# Mutations in a minibinder against Gsl3590

The target is the bacterial protein Gsl3590.

Target sequence: MMRIVEEALGCKWSLEILNQVRRGVHRPGALARSLDGLSTKVLNDRLGEFVRYGLLEKRSYPEIPPHVEYTLTDFGRRFVDVLDSIEQLQREVSDPEK

Starting binder sequence: SEKRIKKRIKKLKKSIKELVKEIKEKIKSGEDFRVLKGFLKFILRKKLKVIRRYMEKNGKSDSVVELFDKLEEFVDDME

The predicted pose of the binder on its target:
């Protein structure tokens, strides 16, 4: 039960996080601001998982203040492209004229 | 058009096959991709159910439905 609930919630935010990264939002603070209602804890946990799964790569810059960015890997791009393709299909079949 | 829809279904199935193949290769190499495969399957099944509902509501032809059936079968059989 808890795993099923976590998968449903994670699925929604996971897709939104990945889409924002694809659109150029690479910094955790900017991601948090762009995803109203997502806790910083959950965001950071998801980003770490995406790095572990090979969807994102993390780059740390030793600046003041500290600077971290997350970008799509080549695999991550292919993963997100599949999700985008299914969204495109959904839009086309939902139009009665198509 | 239905012609474009059929093309998208065929392309989507091919893209999913390639992505799944890449995931399986990473699992075989010892990388922690098993959770990602389950996540992908869950998302795909959820989205395909919505798409089927729209196809039925909008009366898409048998040939479109047959291609979509094959796509759903592939996703359901993902391991």
């Amino acid at each position: 039960m808890m795993r099923i609930v976590e998968e449903a919630l994670g699925c929604k935010w996971s897709l939104e996080i990945l889409n924002q990264v694809r659109r150029g939002v690479h910094r955790p603070g900017a991601l948090a601001r762009s995803l109203d209602g997502l806790s910083t804890k959950v965001l950071n946990d998801r980003l770490g998982e995406f790095v572990r799964y090979g969807l994102l790569e993390k780059r740390s810059y030793p600046e003041i203040p500290p600077h971290v960015e997350y970008t799509l890997t080549d695999f991550g791009r292919r993963f997100v492209d599949v999700l985008d393709s299914i969204e495109q299909l959904q839009r086309e079949v939902s139009d009665p004229e198509k | 058009s239905e012609k474009r829809i059929k093309k998208r279904i065929k392309k989507l199935k091919k893209s999913i096959k390639e992505l799944v193949k890449e995931i399986k290769e990473k699992i075989k190499s010892g990388e922690d991709f098993r959770v990602l495969k389950g996540f992908l399957k869950f998302i795909l099944r959820k989205k395909l159910k919505v798409i089927r509902r729209y196809m039925e509501k909008n009366g898409k032809s048998d040939s479109v439905v047959e291609l979509f059936d094959k796509l759903e079968e592939f996703v359901d059989d993902m391991e």

All structures and binding effects described here were computed and would need to be confirmed by experiment.

## R8K/K47F/V50A

R8K/K47F/V50A was predicted to be tolerated. Lys8 in binder helix 1 and Phe47 in helix 2 kept their packing but lost the salt bridges to target Glu92 and Glu87, suggesting that these charge pairs were dispensable. The starting design remained the parent.

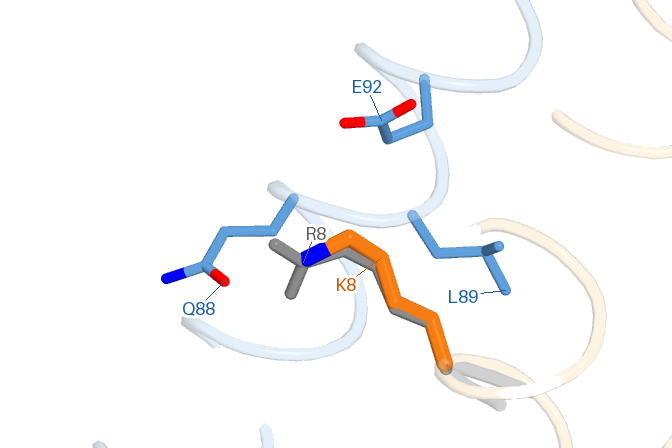
R8K near target Gln88, Leu89 and Glu92, with the old side chain gray, the new one orange and target residues blue. These views use one predicted model apiece and draw its polar contacts as dashes; some don't hold up in repeat predictions, and the text doesn't count them.

## L12F/F33A/K47A

With L12F/F33A/K47A, the modelled interface deteriorated. Phe12 gained contact with target Val82, but the alanines removed binder helix 2's packing from position 33 onto target Tyr53 and Phe75 and its salt bridge to Glu87. The binder also shifted, making the cause hard to assign.

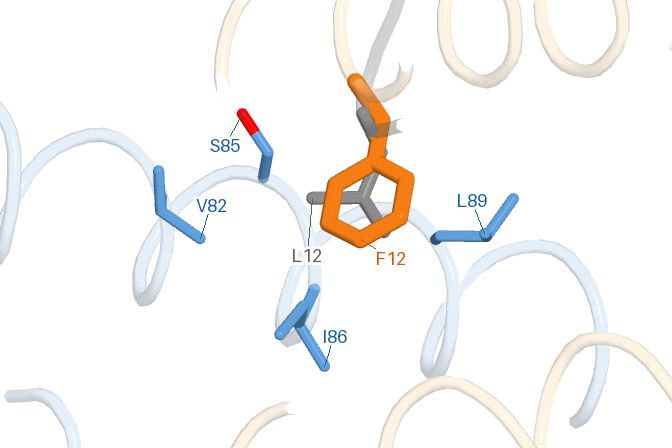
L12F beside target Val82, Ser85, Ile86 and Leu89.

## L12F/E22Q/F39H

L12F/E22Q/F39H was predicted to bind worse. Phe12 kept the leucine's contacts, while neutral Gln22 lost the salt bridge to target Arg78. In binder helix 2, Phe39 had rested on target Cys11, Ser14 and Phe79, and the more polar histidine left this largely hydrophobic patch, a plausible source of the loss.

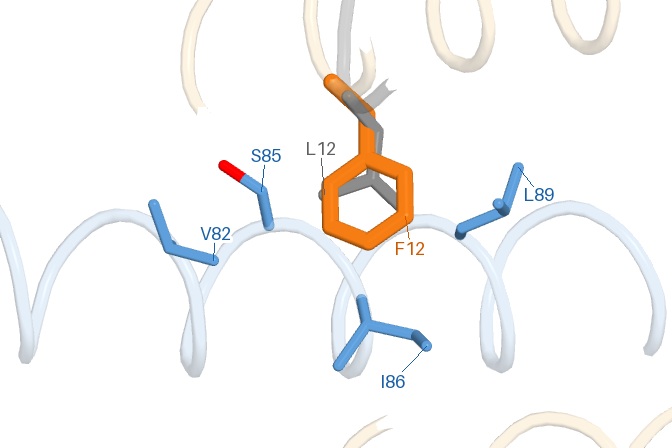
L12F with target Val82, Ser85, Ile86 and Leu89.

## I23T/N58D/K60R

I23T/N58D/K60R left predicted binding essentially unchanged. Thr23 still met target Phe75. At the end of binder helix 2, Asp58 gave up hydrogen bonds to the backbone of target Val93 and Ser94, while Arg60 in the following loop bonded to the backbone of Val93 instead of Lys98, perhaps compensating.

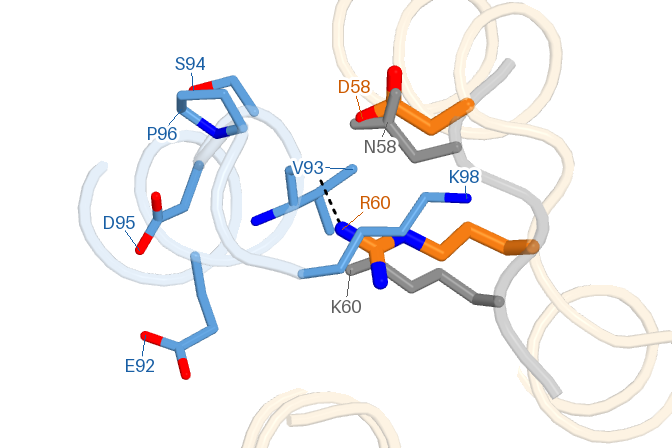
K60R and N58D near target Val93, Ser94 and Lys98.

## R4F/E22D/F33M

R4F/E22D/F33M was expected neither to help nor to hurt. Phe4 lost the salt bridge to target Glu92, and Met33 kept contact with target Phe75 but not Tyr53. Asp22, though shorter than glutamate, preserved both the packing on Phe75 and the charge pair with target Arg78.

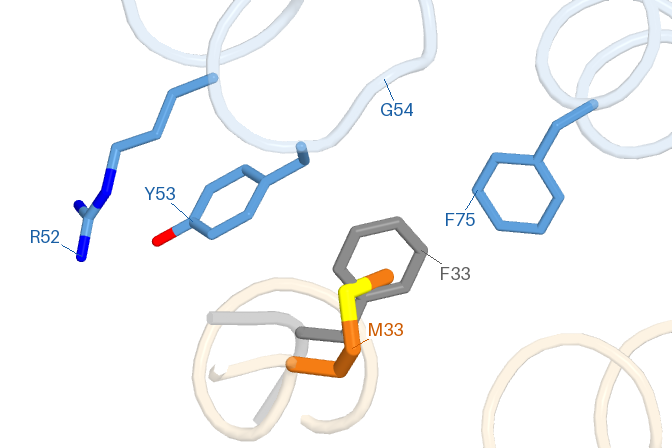
F33M near target Tyr53 and Phe75.

## I9L/L12H/L48M

I9L/L12H/L48M was predicted to be damaging. Leu9 still touched target Leu89. His12 gained a hydrogen bond to target Ser85 but placed a polar ring against Val82 and Ile86, and Met48 largely withdrew from Ile86. Poorer hydrophobic cover of that target isoleucine may have outweighed the new bond.

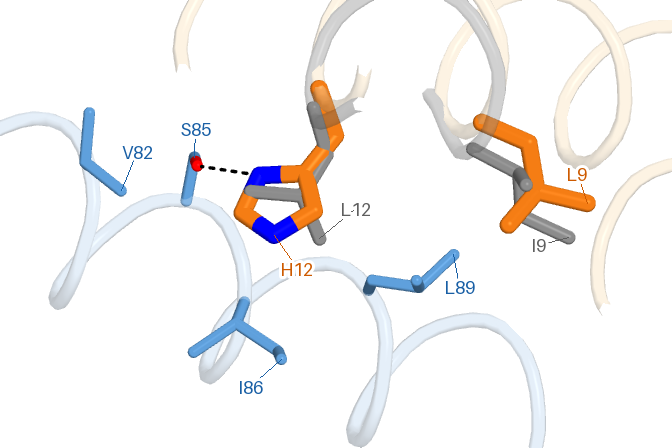
L12H and I9L beside target Val82, Ser85, Ile86 and Leu89.

## I5T/L12A/K60A

I5T/L12A/K60A was predicted to bind far worse, and the mutant could not be placed reliably on the target. In the parent, Ile5 had covered target Glu92 and Val93, Leu12 had covered Ser85 and Ile86, and Lys60 had bonded to the Lys98 backbone. Shrinking all three probably removed too much support.

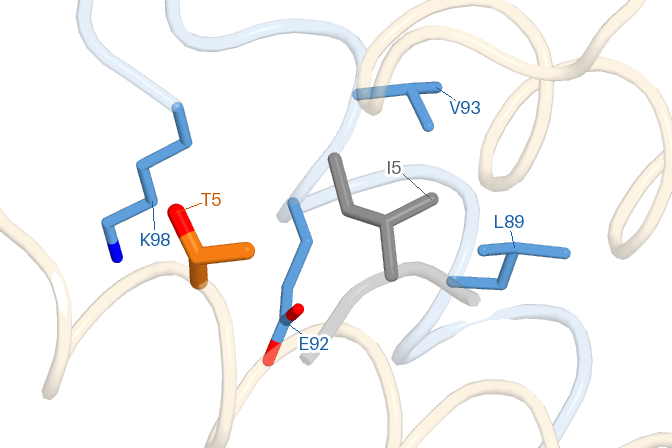
I5T near target Leu89, Glu92 and Val93, with the mutant superimposed on the parent's pose.

## L19V/E22K/K47I

The modelled interface deteriorated with L19V/E22K/K47I. Val19 kept the leucine's partners, and Ile47 traded the salt bridge to target Glu87 for contact with Ile4. Lys22 paired with target Asp74, but left Phe75 and brought positive charge close to Arg78, which may have repelled it.

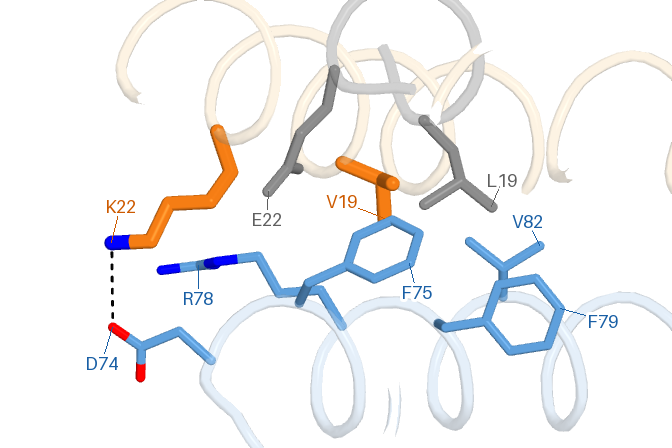
L19V and E22K near target Asp74, Phe75, Arg78, Phe79 and Val82.

## L19M/K26R/G30P

L19M/K26R/G30P was predicted to be advantageous and became the parent. In binder helix 1, flexible Met19 lay against the same target residues as leucine: Phe75, Arg78, Phe79 and Val82. Arg26 added packing on Phe75 despite the nearby charge of Arg78.

Pro30 made no lasting contact but may have reshaped the start of helix 2, since binder Ile27 and Asp32 now met target Tyr53 while binder Phe33 disengaged. No single mutation could be credited.

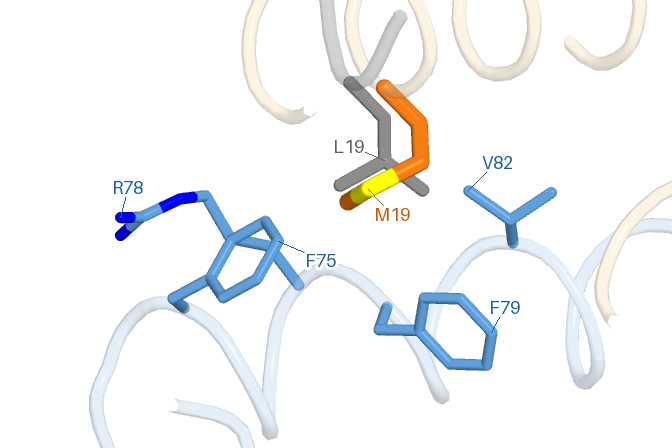
L19M against target Phe75, Arg78, Phe79 and Val82.

## E22Y/K46R/L48I

E22Y/K46R/L48I was expected to hurt greatly. Tyr22 exchanged the salt bridge to target Arg78 for packing and a hydrogen bond to Asp74, and binder Arg26 lost target Phe75. Arg46 reached target Cys11, but Ile48 drew back from Ile86. These losses may have contributed, though they did not readily explain so large a decline.

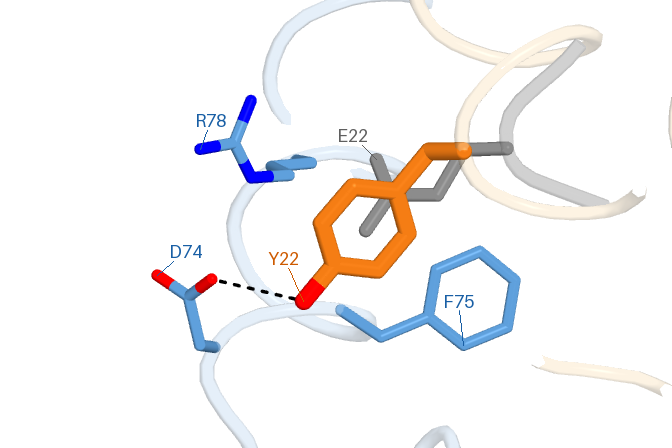
E22Y beside target Asp74, Phe75 and Arg78.

## L12F/K14A/F42R

L12F/K14A/F42R was predicted to bind about as well as the parent. Phe12 retained target Ser85 and Ile86, and binder position 14 stayed clear of the interface. Arg42 in helix 2 kept the phenylalanine's contact with target Cys11 and added a salt bridge to Glu7, so a long charged side chain appeared acceptable there.

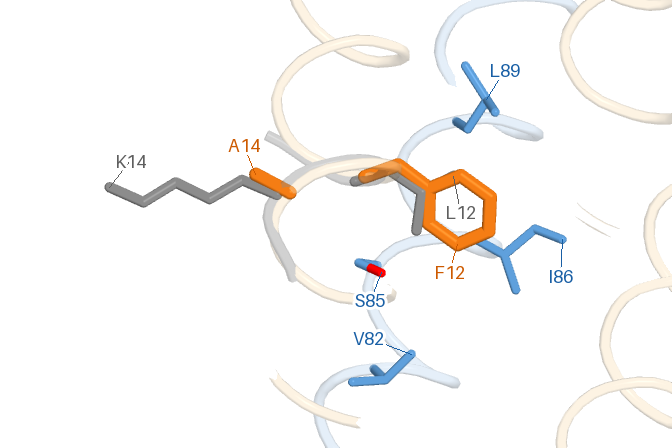
L12F and K14A, with target Val82, Ser85, Ile86 and Leu89.

## E2D/R4E/Y54L

The modelled interface held steady with E2D/R4E/Y54L. Binder position 2 remained out of contact. Charge reversal at position 4 removed salt bridges to target Glu92 and Asp95, and Leu54 met target Gln90 instead of Val93 and Ser94. This end of the interface seemed permissive.

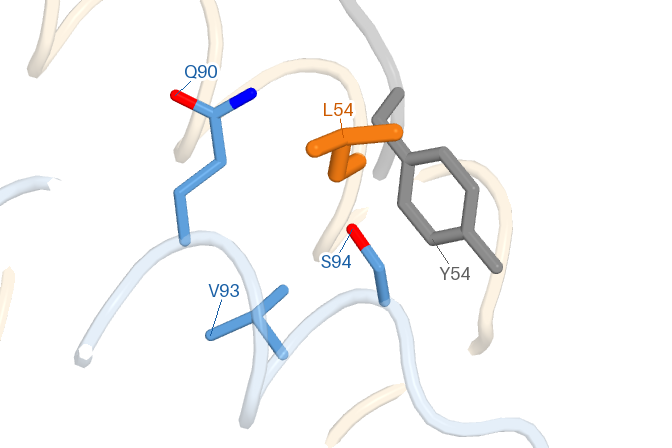
Y54L near target Gln90, Val93 and Ser94.

## R8H/F39Y/L40I

R8H/F39Y/L40I was predicted to bind worse. His8 replaced the salt bridge to target Glu92 with hydrogen bonds to Ser85 and Glu92, and Ile40 stayed on target Phe79. Tyr39 bonded to target Ser14 but lost its packing on Leu18 and Phe79. As with histidine, a polar group at binder position 39 apparently suited this patch poorly.

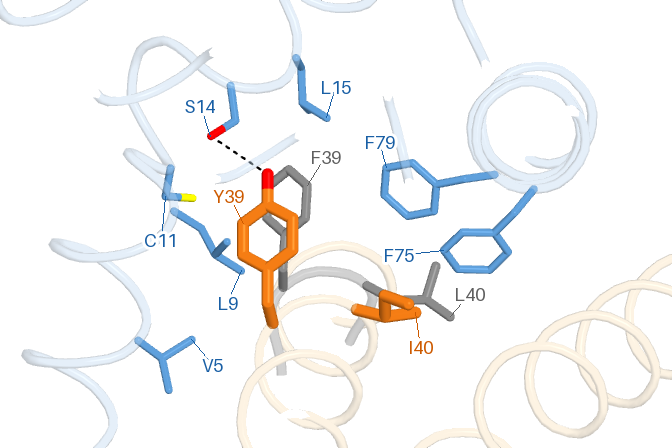
F39Y and L40I near target Cys11, Ser14, Leu15 and Phe79.

## M19I/L36R/K46R

M19I/L36R/K46R was predicted to be severely damaging. Ile19 no longer reached target Val82, and Arg46 only grazed Glu6. In binder helix 2, Leu36 had nestled among target Tyr53, Phe75 and Phe79, whereas arginine kept only Phe75. A charge in this aromatic cluster was a likely cost, and binder Glu22 and Arg26 also lost Phe75.

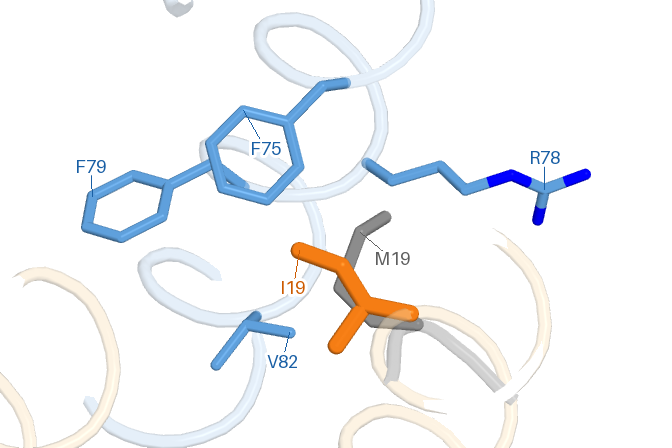
M19I near target Phe75, Arg78, Phe79 and Val82, with the parent superimposed on the mutant's pose.

## R26N/I51V/F68R

R26N/I51V/F68R made little difference to predicted binding. Asn26 kept target Phe75 without placing a like charge near Arg78. Val51 exchanged target Val93 for Leu89, perhaps offsetting the loss of both contacts from Phe68 in binder helix 3.

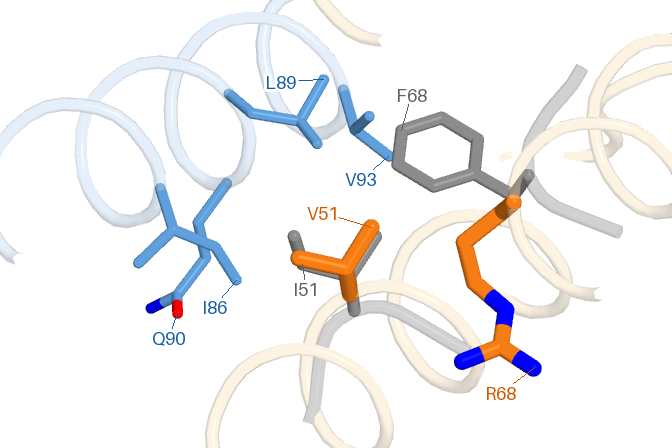
I51V and F68R near target Leu89, Gln90 and Val93.

## L12F/S15E/K46A

With L12F/S15E/K46A, the modelled interface improved, and this mutant became the parent. Phe12 again covered target Ser85 and Ile86. One helical turn away, Ser15 had scarcely reached the target, but the longer glutamate hydrogen-bonded to Ser85. Ala46 stayed out of contact, while binder Phe39 and Phe42 gained target Leu15 and Ala8, respectively.

Because L12F had already appeared in a neutral mutant of the same parent, the new hydrogen bond was an attractive explanation, although S15E was never tested alone.

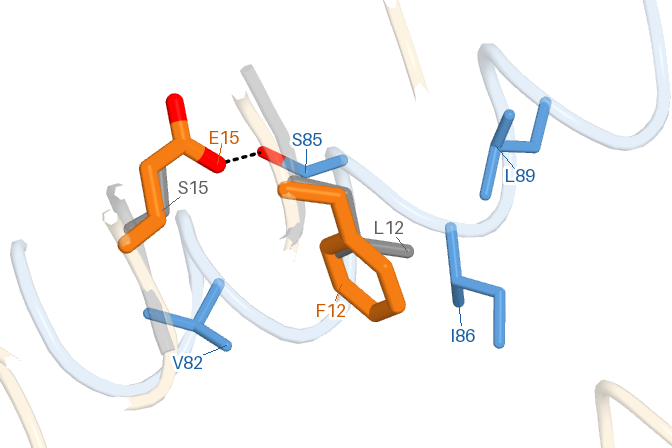
L12F and S15E beside target Val82, Ser85, Ile86 and Leu89.

## R4L/Y54T/N58L

R4L/Y54T/N58L was predicted to be neutral. Leu4 replaced the salt bridge to target Glu92 with packing. The smaller Thr54 kept target Val93 but released Ser94, which Leu58 picked up, so the surface covered was much the same.

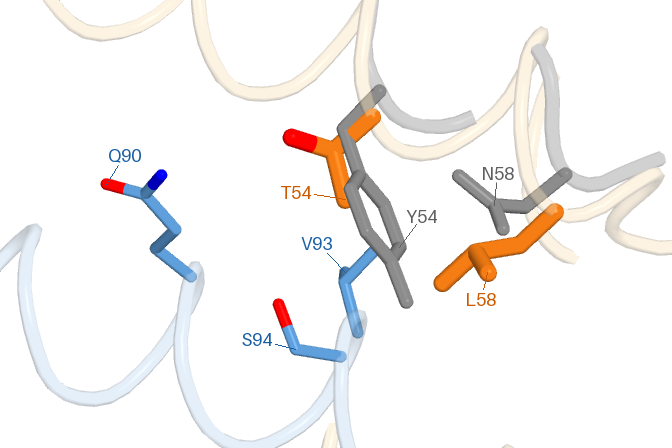
Y54T and N58L near target Gln90, Val93 and Ser94.

## I27V/V35K/R45Q

Predicted binding barely changed with I27V/V35K/R45Q. Val27, in the loop between binder helices 1 and 2, loosened its contact with target Tyr53. Lys35 left that ring and approached the like charge of target Arg52, while position 45 stayed out of contact. New packing elsewhere, including binder Ile23 on target Phe79, may have compensated.

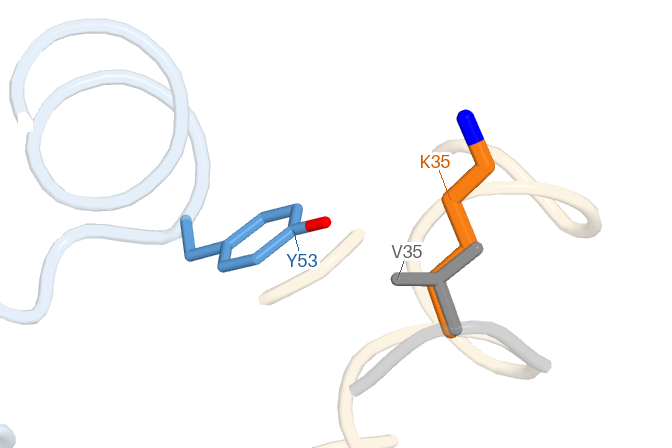
V35K near target Tyr53.

## What the predictions favor

The best design carried L19M/K26R/G30P and L12F/S15E/K46A. It was predicted to bind better than the starting design, with a confidently modelled interface.

Final binder sequence: SEKRIKKRIKKFKKEIKEMVKEIKERIKSPEDFRVLKGFLKFILRAKLKVIRRYMEKNGKSDSVVELFDKLEEFVDDME

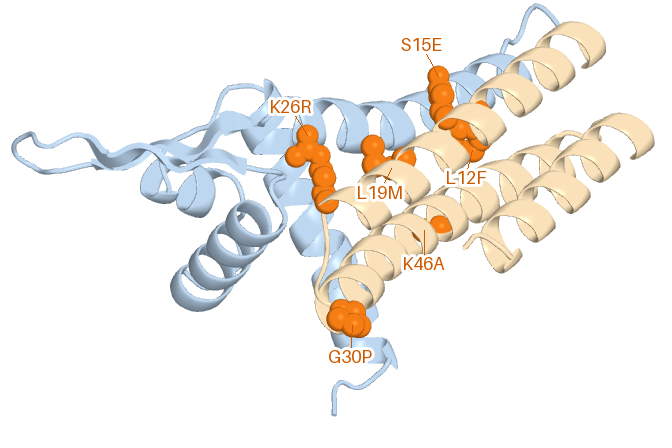
The final complex, with the target pale blue, the binder pale orange and side chains that differ from the start as orange spheres.

Since mutations came in groups, the preferences at individual positions were inferred. The predictions favored a hydrophobic core formed by binder helices 1 and 2: leucine or phenylalanine at 12 and leucine at 48 against target Ile86, methionine or leucine at 19 against Phe75, Phe79 and Val82, leucine at 36 in the aromatic cluster, and phenylalanine at 39 against Cys11, Leu15, Leu18 and Phe79.

Beside this core, they favored an acidic residue at binder position 22 facing target Arg78, and possibly glutamate at 15 bonding to Ser85. Binder positions 4, 33, 42, 54 and 58 accepted varied side chains, and the salt bridges to target Glu87 and Glu92 appeared optional.

The changes to avoid were those that recurred in, or plausibly explained, poorer predictions: polar or charged groups at binder positions 12, 36 and 39, alanine at 12, β-branched residues at 19, replacement of Leu48 and loss of the negative charge at 22. Within the core, a new hydrogen bond did not appear to repay lost hydrophobic packing.